User: The target is transcription elongation factor GreA/GreB C-terminal domain-containing protein.

Target sequence: MDKQVLLDDVIAQLEQNVVTLTSAMEKTVDAATNEETVPEHKYDTLALEASYLAHGQAVRLEQVKSDIALLRKMVLNPFSSLDNVRLTAVVEIEDEDEVVSRFFVLPCAGGLTIEEATIKVVTPHSPLGKALIGKSIDDEVVVSIGEKLTHYAIIHLY

Starting minibinder: SFEEKKEEAKELLKEVKKLLKEAKKLYKASKDKEQKHFLKVIIILFESLREGVKQEVKYAVNYGDEEKLEENIEELEPYVEFLERVYKFVKSEN

Structure prediction before any mutation:
Amino acid sequence: MDKQVLLDDVIAQLEQNVVTLTSAMEKTVDAATNEETVPEHKYDTLALEASYLAHGQAVRLEQVKSDIALLRKMVLNPFSSLDNVRLTAVVEIEDEDEVVSRFFVLPCAGGLTIEEATIKVVTPHSPLGKALIGKSIDDEVVVSIGEKLTHYAIIHLY
Amino acid sequence: SFEEKKEEAKELLKEVKKLLKEAKKLYKASKDKEQKHFLKVIIILFESLREGVKQEVKYAVNYGDEEKLEENIEELEPYVEFLERVYKFVKSEN
């Protein structure tokens, strides 16, 4: 398993998000400012309110840029069967039905799926991530999602 | 509960999508240049905002993050309320 390829895929997906959000913001600004002949104006109050709500988009864009910068500085650690789960680990867990799931432990980008569609990013502060951090191979991991408790065992660490 | 918040977030995303479809219909039917321009700006902006929140909801559902779902709901509610007011305002002008 080449973890740098996995990390690069996460970064590339985030970079695409930046392009998408930036394009949307540019189109919105262009549409608003290219009204050089627009009369004063029955829509001005609603347009101002829309601008306020767009602030959430700008905050999201800045967070994504910050996440990219953080990931680019990451040093990927090799893991052995004796190590504990920590940042940069790829963890394989098995549930009670012997279904295997794989997670890449990163400080951000939780929920992203990597191009293989079989690995998901998990962060240490999420419920699953909190349950995984500090555990090792063969440890039992119990995660509560909604009212359901799910039991996992850590079977591989990379 | 997590399941209640999951359903609420999904319903709010669906409502935003529905309101954007109605805004697009108003945009296509409008003969008022100022109204068409306003609707175009709103549609572009809120499609982007909805897509951003949709991805965050997908994450929160996948990892059982109830607190994140609550944040997503709080973000989506004003979007729905605003788009409803846009719809009513434009209809009253037509």
């Amino acid at each position: 398993m080449d973890k740098q390829v996995l990390l690069d895929d996460v970064i590339a997906q985030l970079e695409q998000n930046v392009v998408t959000l930036t394009s949307a913001m540019e189109k919105t600004v262009d549409a608003a400012t290219n009204e050089e002949t627009v009369p004063e104006h029955k829509y001005d109050t609603l347009a101002l309110e829309a601008s306020y709500l767009a602030h959430g988009q700008a905050v999201r864009l800045e967070q994504v840029k910050s996440d990219i910068a953080l990931l680019r500085k990451m040093v990927l650690n090799p893991f052995s069967s004796l190590d504990n789960v920590r940042l940069t680990a790829v963890v394989e867990i098995e549930d009670e039905d012997e279904v295997v799931s794989r997670f890449f432990v990163l400080p951000c980008a939780g929920g992203l799926t990597i191009e293989e569609a079989t690995i998901k990013v998990v962060t240490p502060h999420s419920p699953l991530g909190k349950a995984l951090i500090g555990k090792s191979i063969d440890d039992e991991v119990v995660v509560s999602i909604g009212e359901k408790l799910t039991h996992y065992a850590i079977i591989h660490l990379y | 509960s997590f399941e209640e918040k999951k359903e609420e977030a999904k319903e709010l995303l669906k409502e935003v999508k529905k309101l954007l479809k109605e805004a697009k219909k108003l945009y296509k039917a409008s003969k008022d240049k100022e109204q068409k321009h306003f609707l175009k700006v709103i549609i572009i902006l809120f499609e982007s905002l909805r897509e951003g929140v949709k991805q965050e909801v997908k994450y929160a559902v996948n990892y059982g993050d109830e607190e994140k779902l609550e944040e997503n709901i709080e973000e989506l509610e004003p979007y729905v309320e605003f788009l409803e007011r846009v719809y009513k305002f434009v209809k009253s002008e037509n």

Every structure here, and every gain, loss or tie, is computed rather than measured.

With this design as the parent, what do the binder replacements D32→S, L45→D and V53→T do?

Advisor: Predicted affinity decreases sharply. S32 loses the salt bridge to target K42. L45, in the binder's second helix, rests on target A50 and A54, whereas D45 hydrogen-bonds to target T28. Putting a charge near those alanines may be costly.

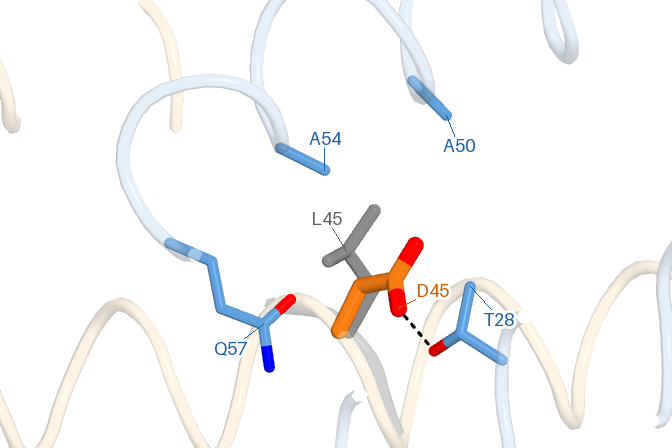
L45→D with target T28, A50, A54 and Q57, showing the old side chain in gray, the new in orange and the target in blue. Throughout, dashed lines are the polar contacts of just the one model drawn; the text counts only contacts that most of the models share.

User: What about P78→A, F82→A and R85→L, in the third helix?

Advisor: The design ranks far worse, with no reliable binding pose. In the parent, F82 covers target L46, E49, A50 and L53, and R85 pairs with E49. Removing both the ring and the charge plausibly undermines this helix's grip.

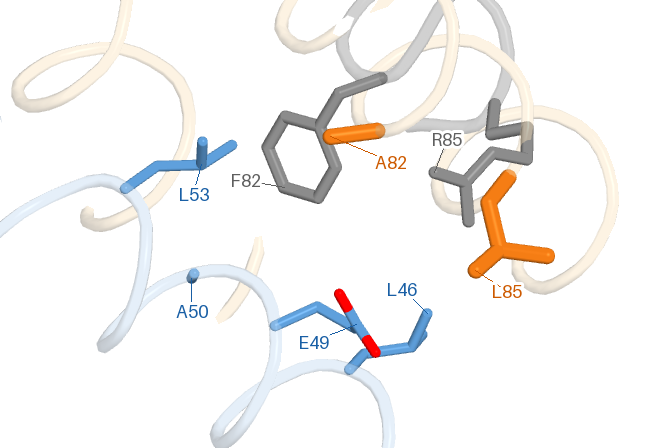
F82→A and R85→L with target L46, E49, A50 and L53.

User: And Q35→D, F89→Y and E93→R?

Advisor: These are predicted to be tolerated, without displacing the parent. R93 puts a positive charge beside target K42 in place of a salt bridge. However, D35 now pairs with that lysine and Y89 hydrogen-bonds to its backbone, which may compensate.

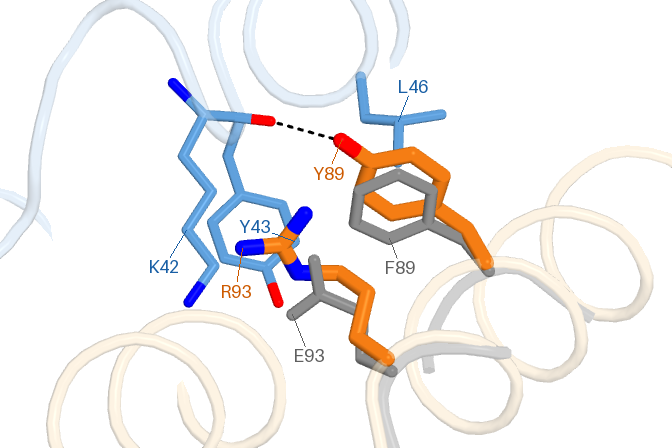
F89→Y and E93→R with target K42, Y43 and L46.

User: How does a round of L45→A, Y59→L and G64→F go?

Advisor: Predicted affinity increases, and this becomes the parent. L59 touches target L112 as well as G111, and F64, in a binder loop, settles against target I145, which glycine only grazes. The added hydrophobic contact may outweigh what A45 gives up at target A50 and A54.

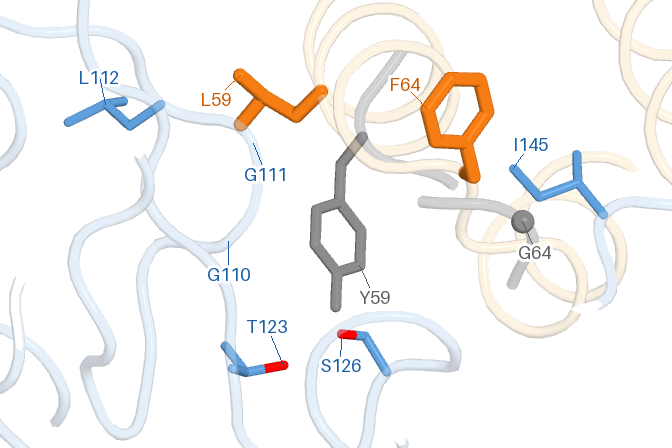
Y59→L and G64→F with target G111, L112 and I145.

User: Next, D32→Y, F82→L and R85→H?

Advisor: The result is far inferior by the score. Salt bridges to target K42 and E49 disappear from binder positions 32 and 85. Leucine at 82 no longer reaches target L46, and H85 touching that residue is apparently no substitute.

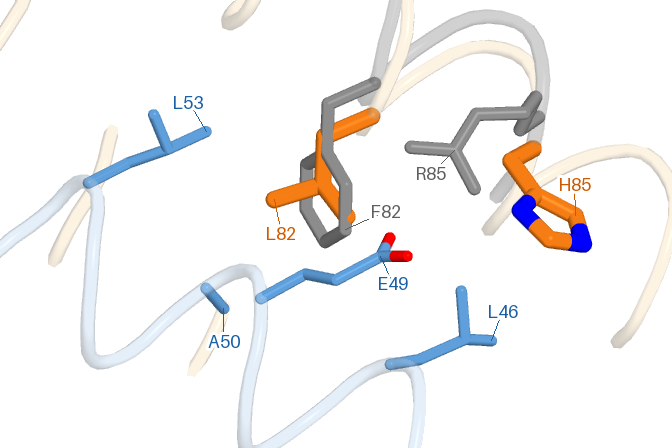
F82→L and R85→H with target L46, E49, A50 and L53.

User: What happens with L59→Y, F64→G and R85→K?

Advisor: The set is predicted to be very damaging. The two reversions give up the packing against target L112 and I145, and binder N62 loses hydrogen bonds to target G111 and K120. K85 keeps the bridge to target E49, so the reversions are the likelier cause.

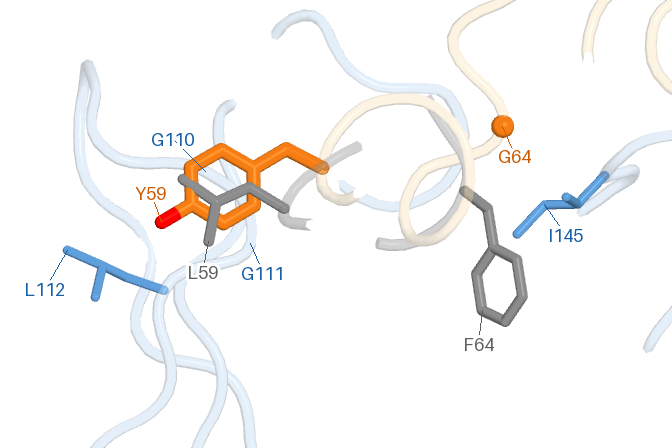
L59→Y and F64→G with target G111, L112 and I145.

User: How about I42→N, Y63→W and E93→W?

Advisor: Predicted affinity falls steeply, and no dependable pose emerges. The parent's Y63 lies against target G110, G111, V122 and S126, where tryptophan may be too bulky. But the round also removes E93's bonds to target K42 and Y43 and makes position 42 polar, so the cause is unresolved.

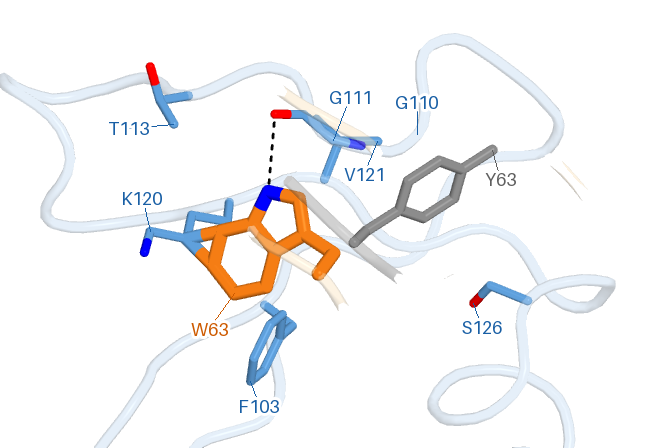
Y63→W with target G110, G111, K120 and S126.

User: And Q55→R, Y63→S and R85→K?

Advisor: This ranks better and is carried forward as the parent. R55 reaches target N17, where glutamine has no stable contact, and K85 adds packing on target L46 while still pairing with E49. S63 only brushes the target, so the tyrosine's broad contact seems dispensable.

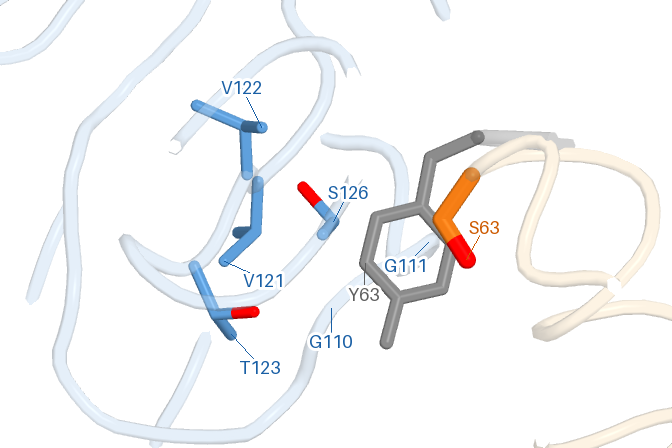
Y63→S with target G110, G111, V122 and S126.

User: What do S48→G, E56→D and D65→E give?

Advisor: They are predicted to be advantageous, and all three join the parent. G48 hydrogen-bonds to target Q57 through its backbone, D56 retains the salt bridge to target R60, and the longer E65 reaches target S126. Binder A45 also comes against target T28, suggesting a snugger fit, though no single replacement can be credited.

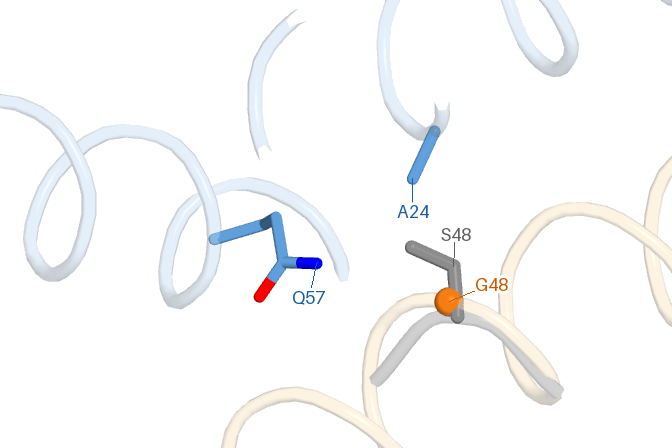
S48→G with target A24 and Q57.

User: Then D32→E, E34→M and F46→Y?

Advisor: Predicted affinity decreases. E32 still pairs with target K42, but M34 loses contact with target Y43. Y46 gains a hydrogen bond to the backbone of target A50 while leaving L53, perhaps a poor trade on a nonpolar surface.

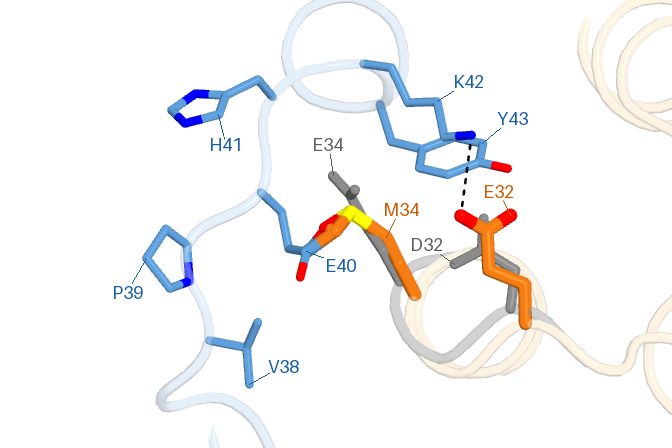
E34→M and D32→E with target E40, K42 and Y43.

User: What of D32→Y, E34→Y and K85→R?

Advisor: The ranking hardly moves, so the parent stays. Y32 forfeits the bridge to target K42, while Y34 keeps the packing on target E40 and Y43 without placing an acid beside E40. These effects may cancel. R85 pairs with target E49, as lysine does.

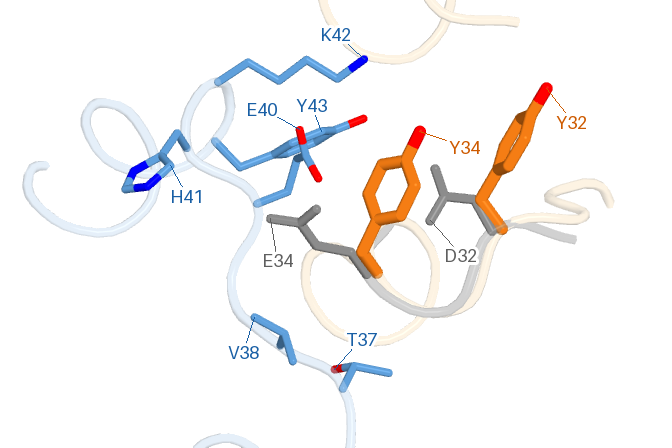
E34→Y and D32→Y with target E40, K42 and Y43.

User: How do A45→G, L59→F and N62→D fare?

Advisor: They rank much worse. D62 stays against target G111 and K120 but loses the asparagine's hydrogen bonds to both. G45 largely lets go of target T28 and may loosen its own helix. F59 touches the same target residues as leucine.

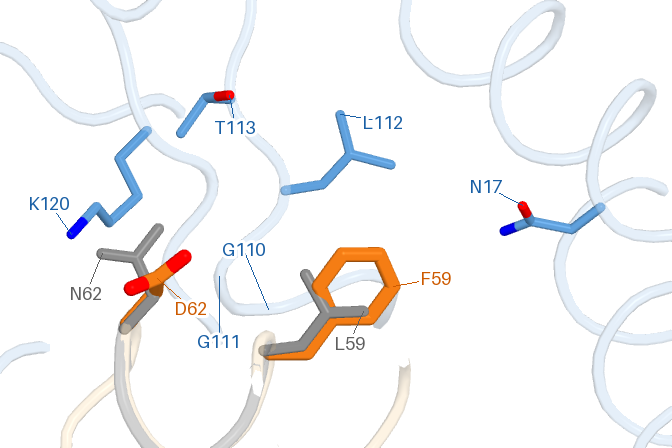
N62→D and L59→F with target G111, L112 and K120.

User: And A45→D, V53→A and R55→A?

Advisor: By the score, this is inferior to the parent. A55 cannot reach target N17, and position 53 remains marginal to the interface. D45 hydrogen-bonds to target T28, as in the first round, and again that may not repay the cost of partly burying a charge.

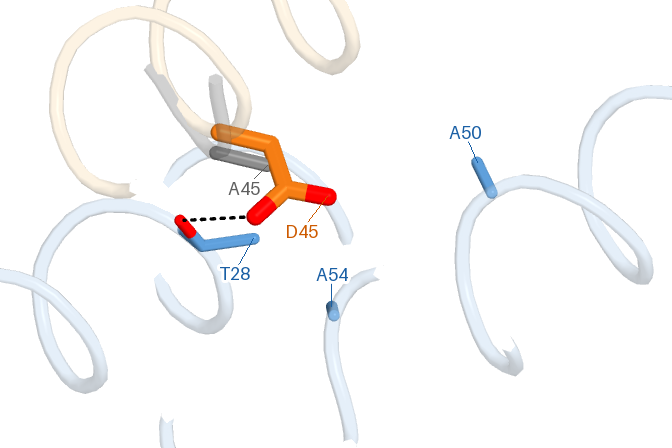
A45→D with target T28, A50 and A54.

User: What about R55→L, N62→W and E75→W?

Advisor: A large decrease in affinity is predicted. L55 still touches target N17, but W62 lacks the hydrogen bonds to target G111 and K120, and W75 abandons the salt bridge to target R60. Losing both sets of polar contacts could explain the drop.

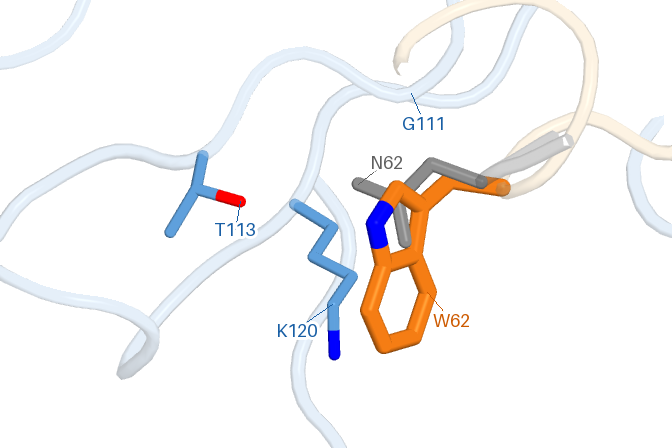
N62→W with target G111, T113 and K120.

User: Next, E34→D, F38→W and F64→Q?

Advisor: These are predicted to be highly damaging. D34 keeps the repulsion from target E40 but loses its packing there and on Y43. W38 no longer touches target A47, and Q64 offers a polar group to hydrophobic target I145. Any of these could contribute.

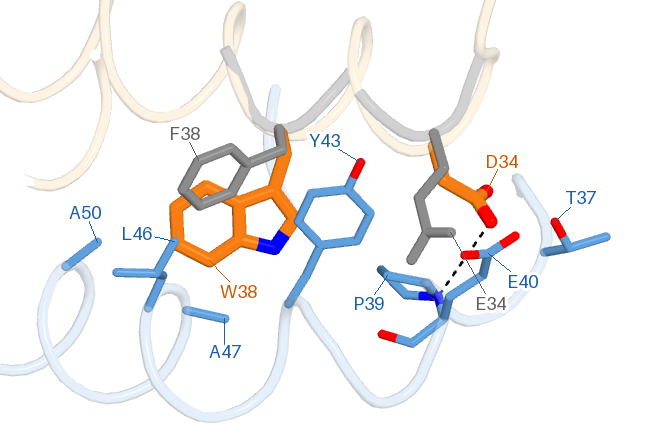
E34→D and F38→W with target E40, Y43, L46 and A47.

User: What follows from I44→V, R55→F and N72→A?

Advisor: Predicted affinity is essentially unchanged, and the parent is kept. V44 still meets target K27 and T28, F55 takes over the contact with target N17, and position 72 stays clear of the target. Position 55 therefore seems not to need a charge.

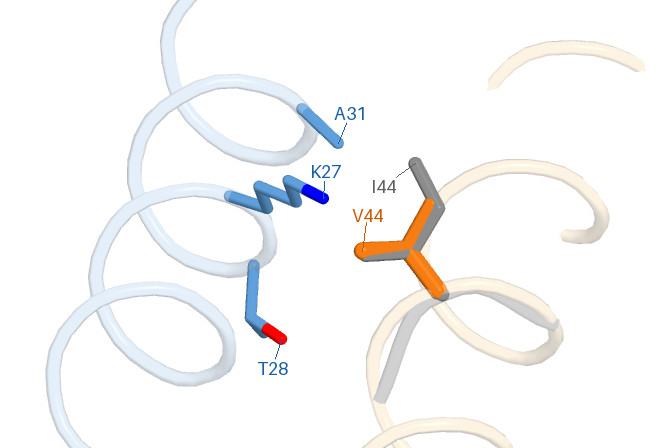
I44→V with target K27, T28 and A31.

User: And H37→Q, R55→L and E75→K?

Advisor: The design ranks worse. Q37 trades packing on target A32 for a hydrogen bond to the backbone of A31, and L55 only skims target N17. K75 breaks the pairing with target R60, a plausible cause, though not an isolated one.

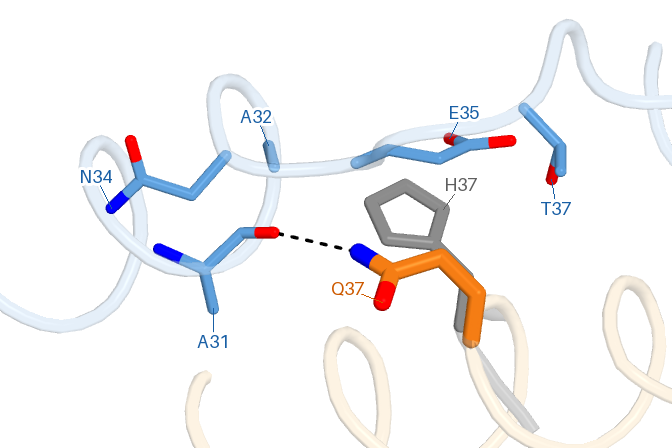
H37→Q with target A31, A32 and E35.

User: What do V41→F, N62→Y and F82→W do?

Advisor: They are predicted to be tolerated, leaving the parent in place. F41 extends to target A50, and W82 keeps the phenylalanine's contacts while adding a hydrogen bond to target E49. Y62 loses the bonds to target G111 and K120, so those are either dispensable or offset here.

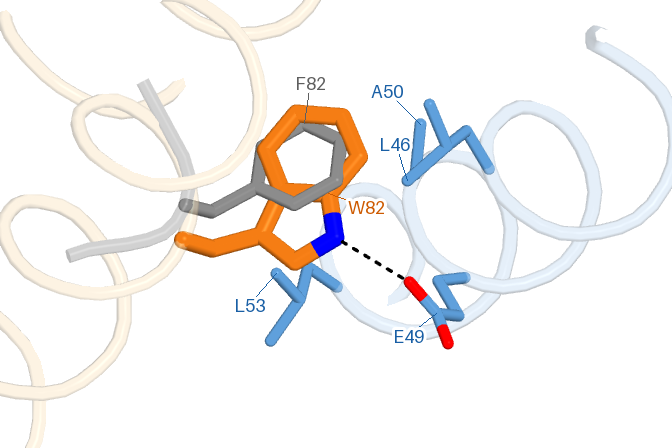
F82→W with target L46, E49, A50 and L53.

User: Which design is best overall, and what does this target want?

Advisor: The parent from the ninth round ranks best, far above the start. It carries L45→A, S48→G, Q55→R, E56→D, Y59→L, Y63→S, G64→F, D65→E and R85→K.

Final sequence: SFEEKKEEAKELLKEVKKLLKEAKKLYKASKDKEQKHFLKVIIIAFEGLREGVKRDVKLAVNSFEEEKLEENIEELEPYVEFLEKVYKFVKSEN

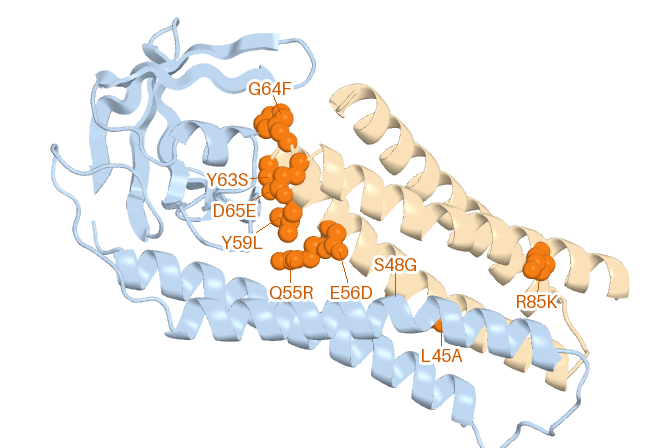
The final complex, with the target pale blue, the binder pale orange and side chains that differ from the start as orange spheres.

Replacements come in groups, so each preference is an inference. The predictions favor an aromatic core, with binder F38, F46, F82 and F89 covering the target helix from Y43 to L53. Position 82 appears to need a large ring, either phenylalanine or tryptophan. A second hydrophobic patch places binder L59 on target G111 and L112, and F64 on target I145.

Around these, the predictions favor lysine or arginine at binder 85 for target E49, acids at 56 and 75 for target R60, and an acidic partner for target K42, whose position can vary. Alanine suits binder 45, and small residues are accepted at 48 and 63. N62 supplies hydrogen bonds to target G111 and K120, although tyrosine is tolerated there alongside other changes.

They disfavor designs with aspartate or glycine at binder 45, alanine or leucine at 82, aspartate or tryptophan at 62, glycine or glutamine at 64, or no acid at 75.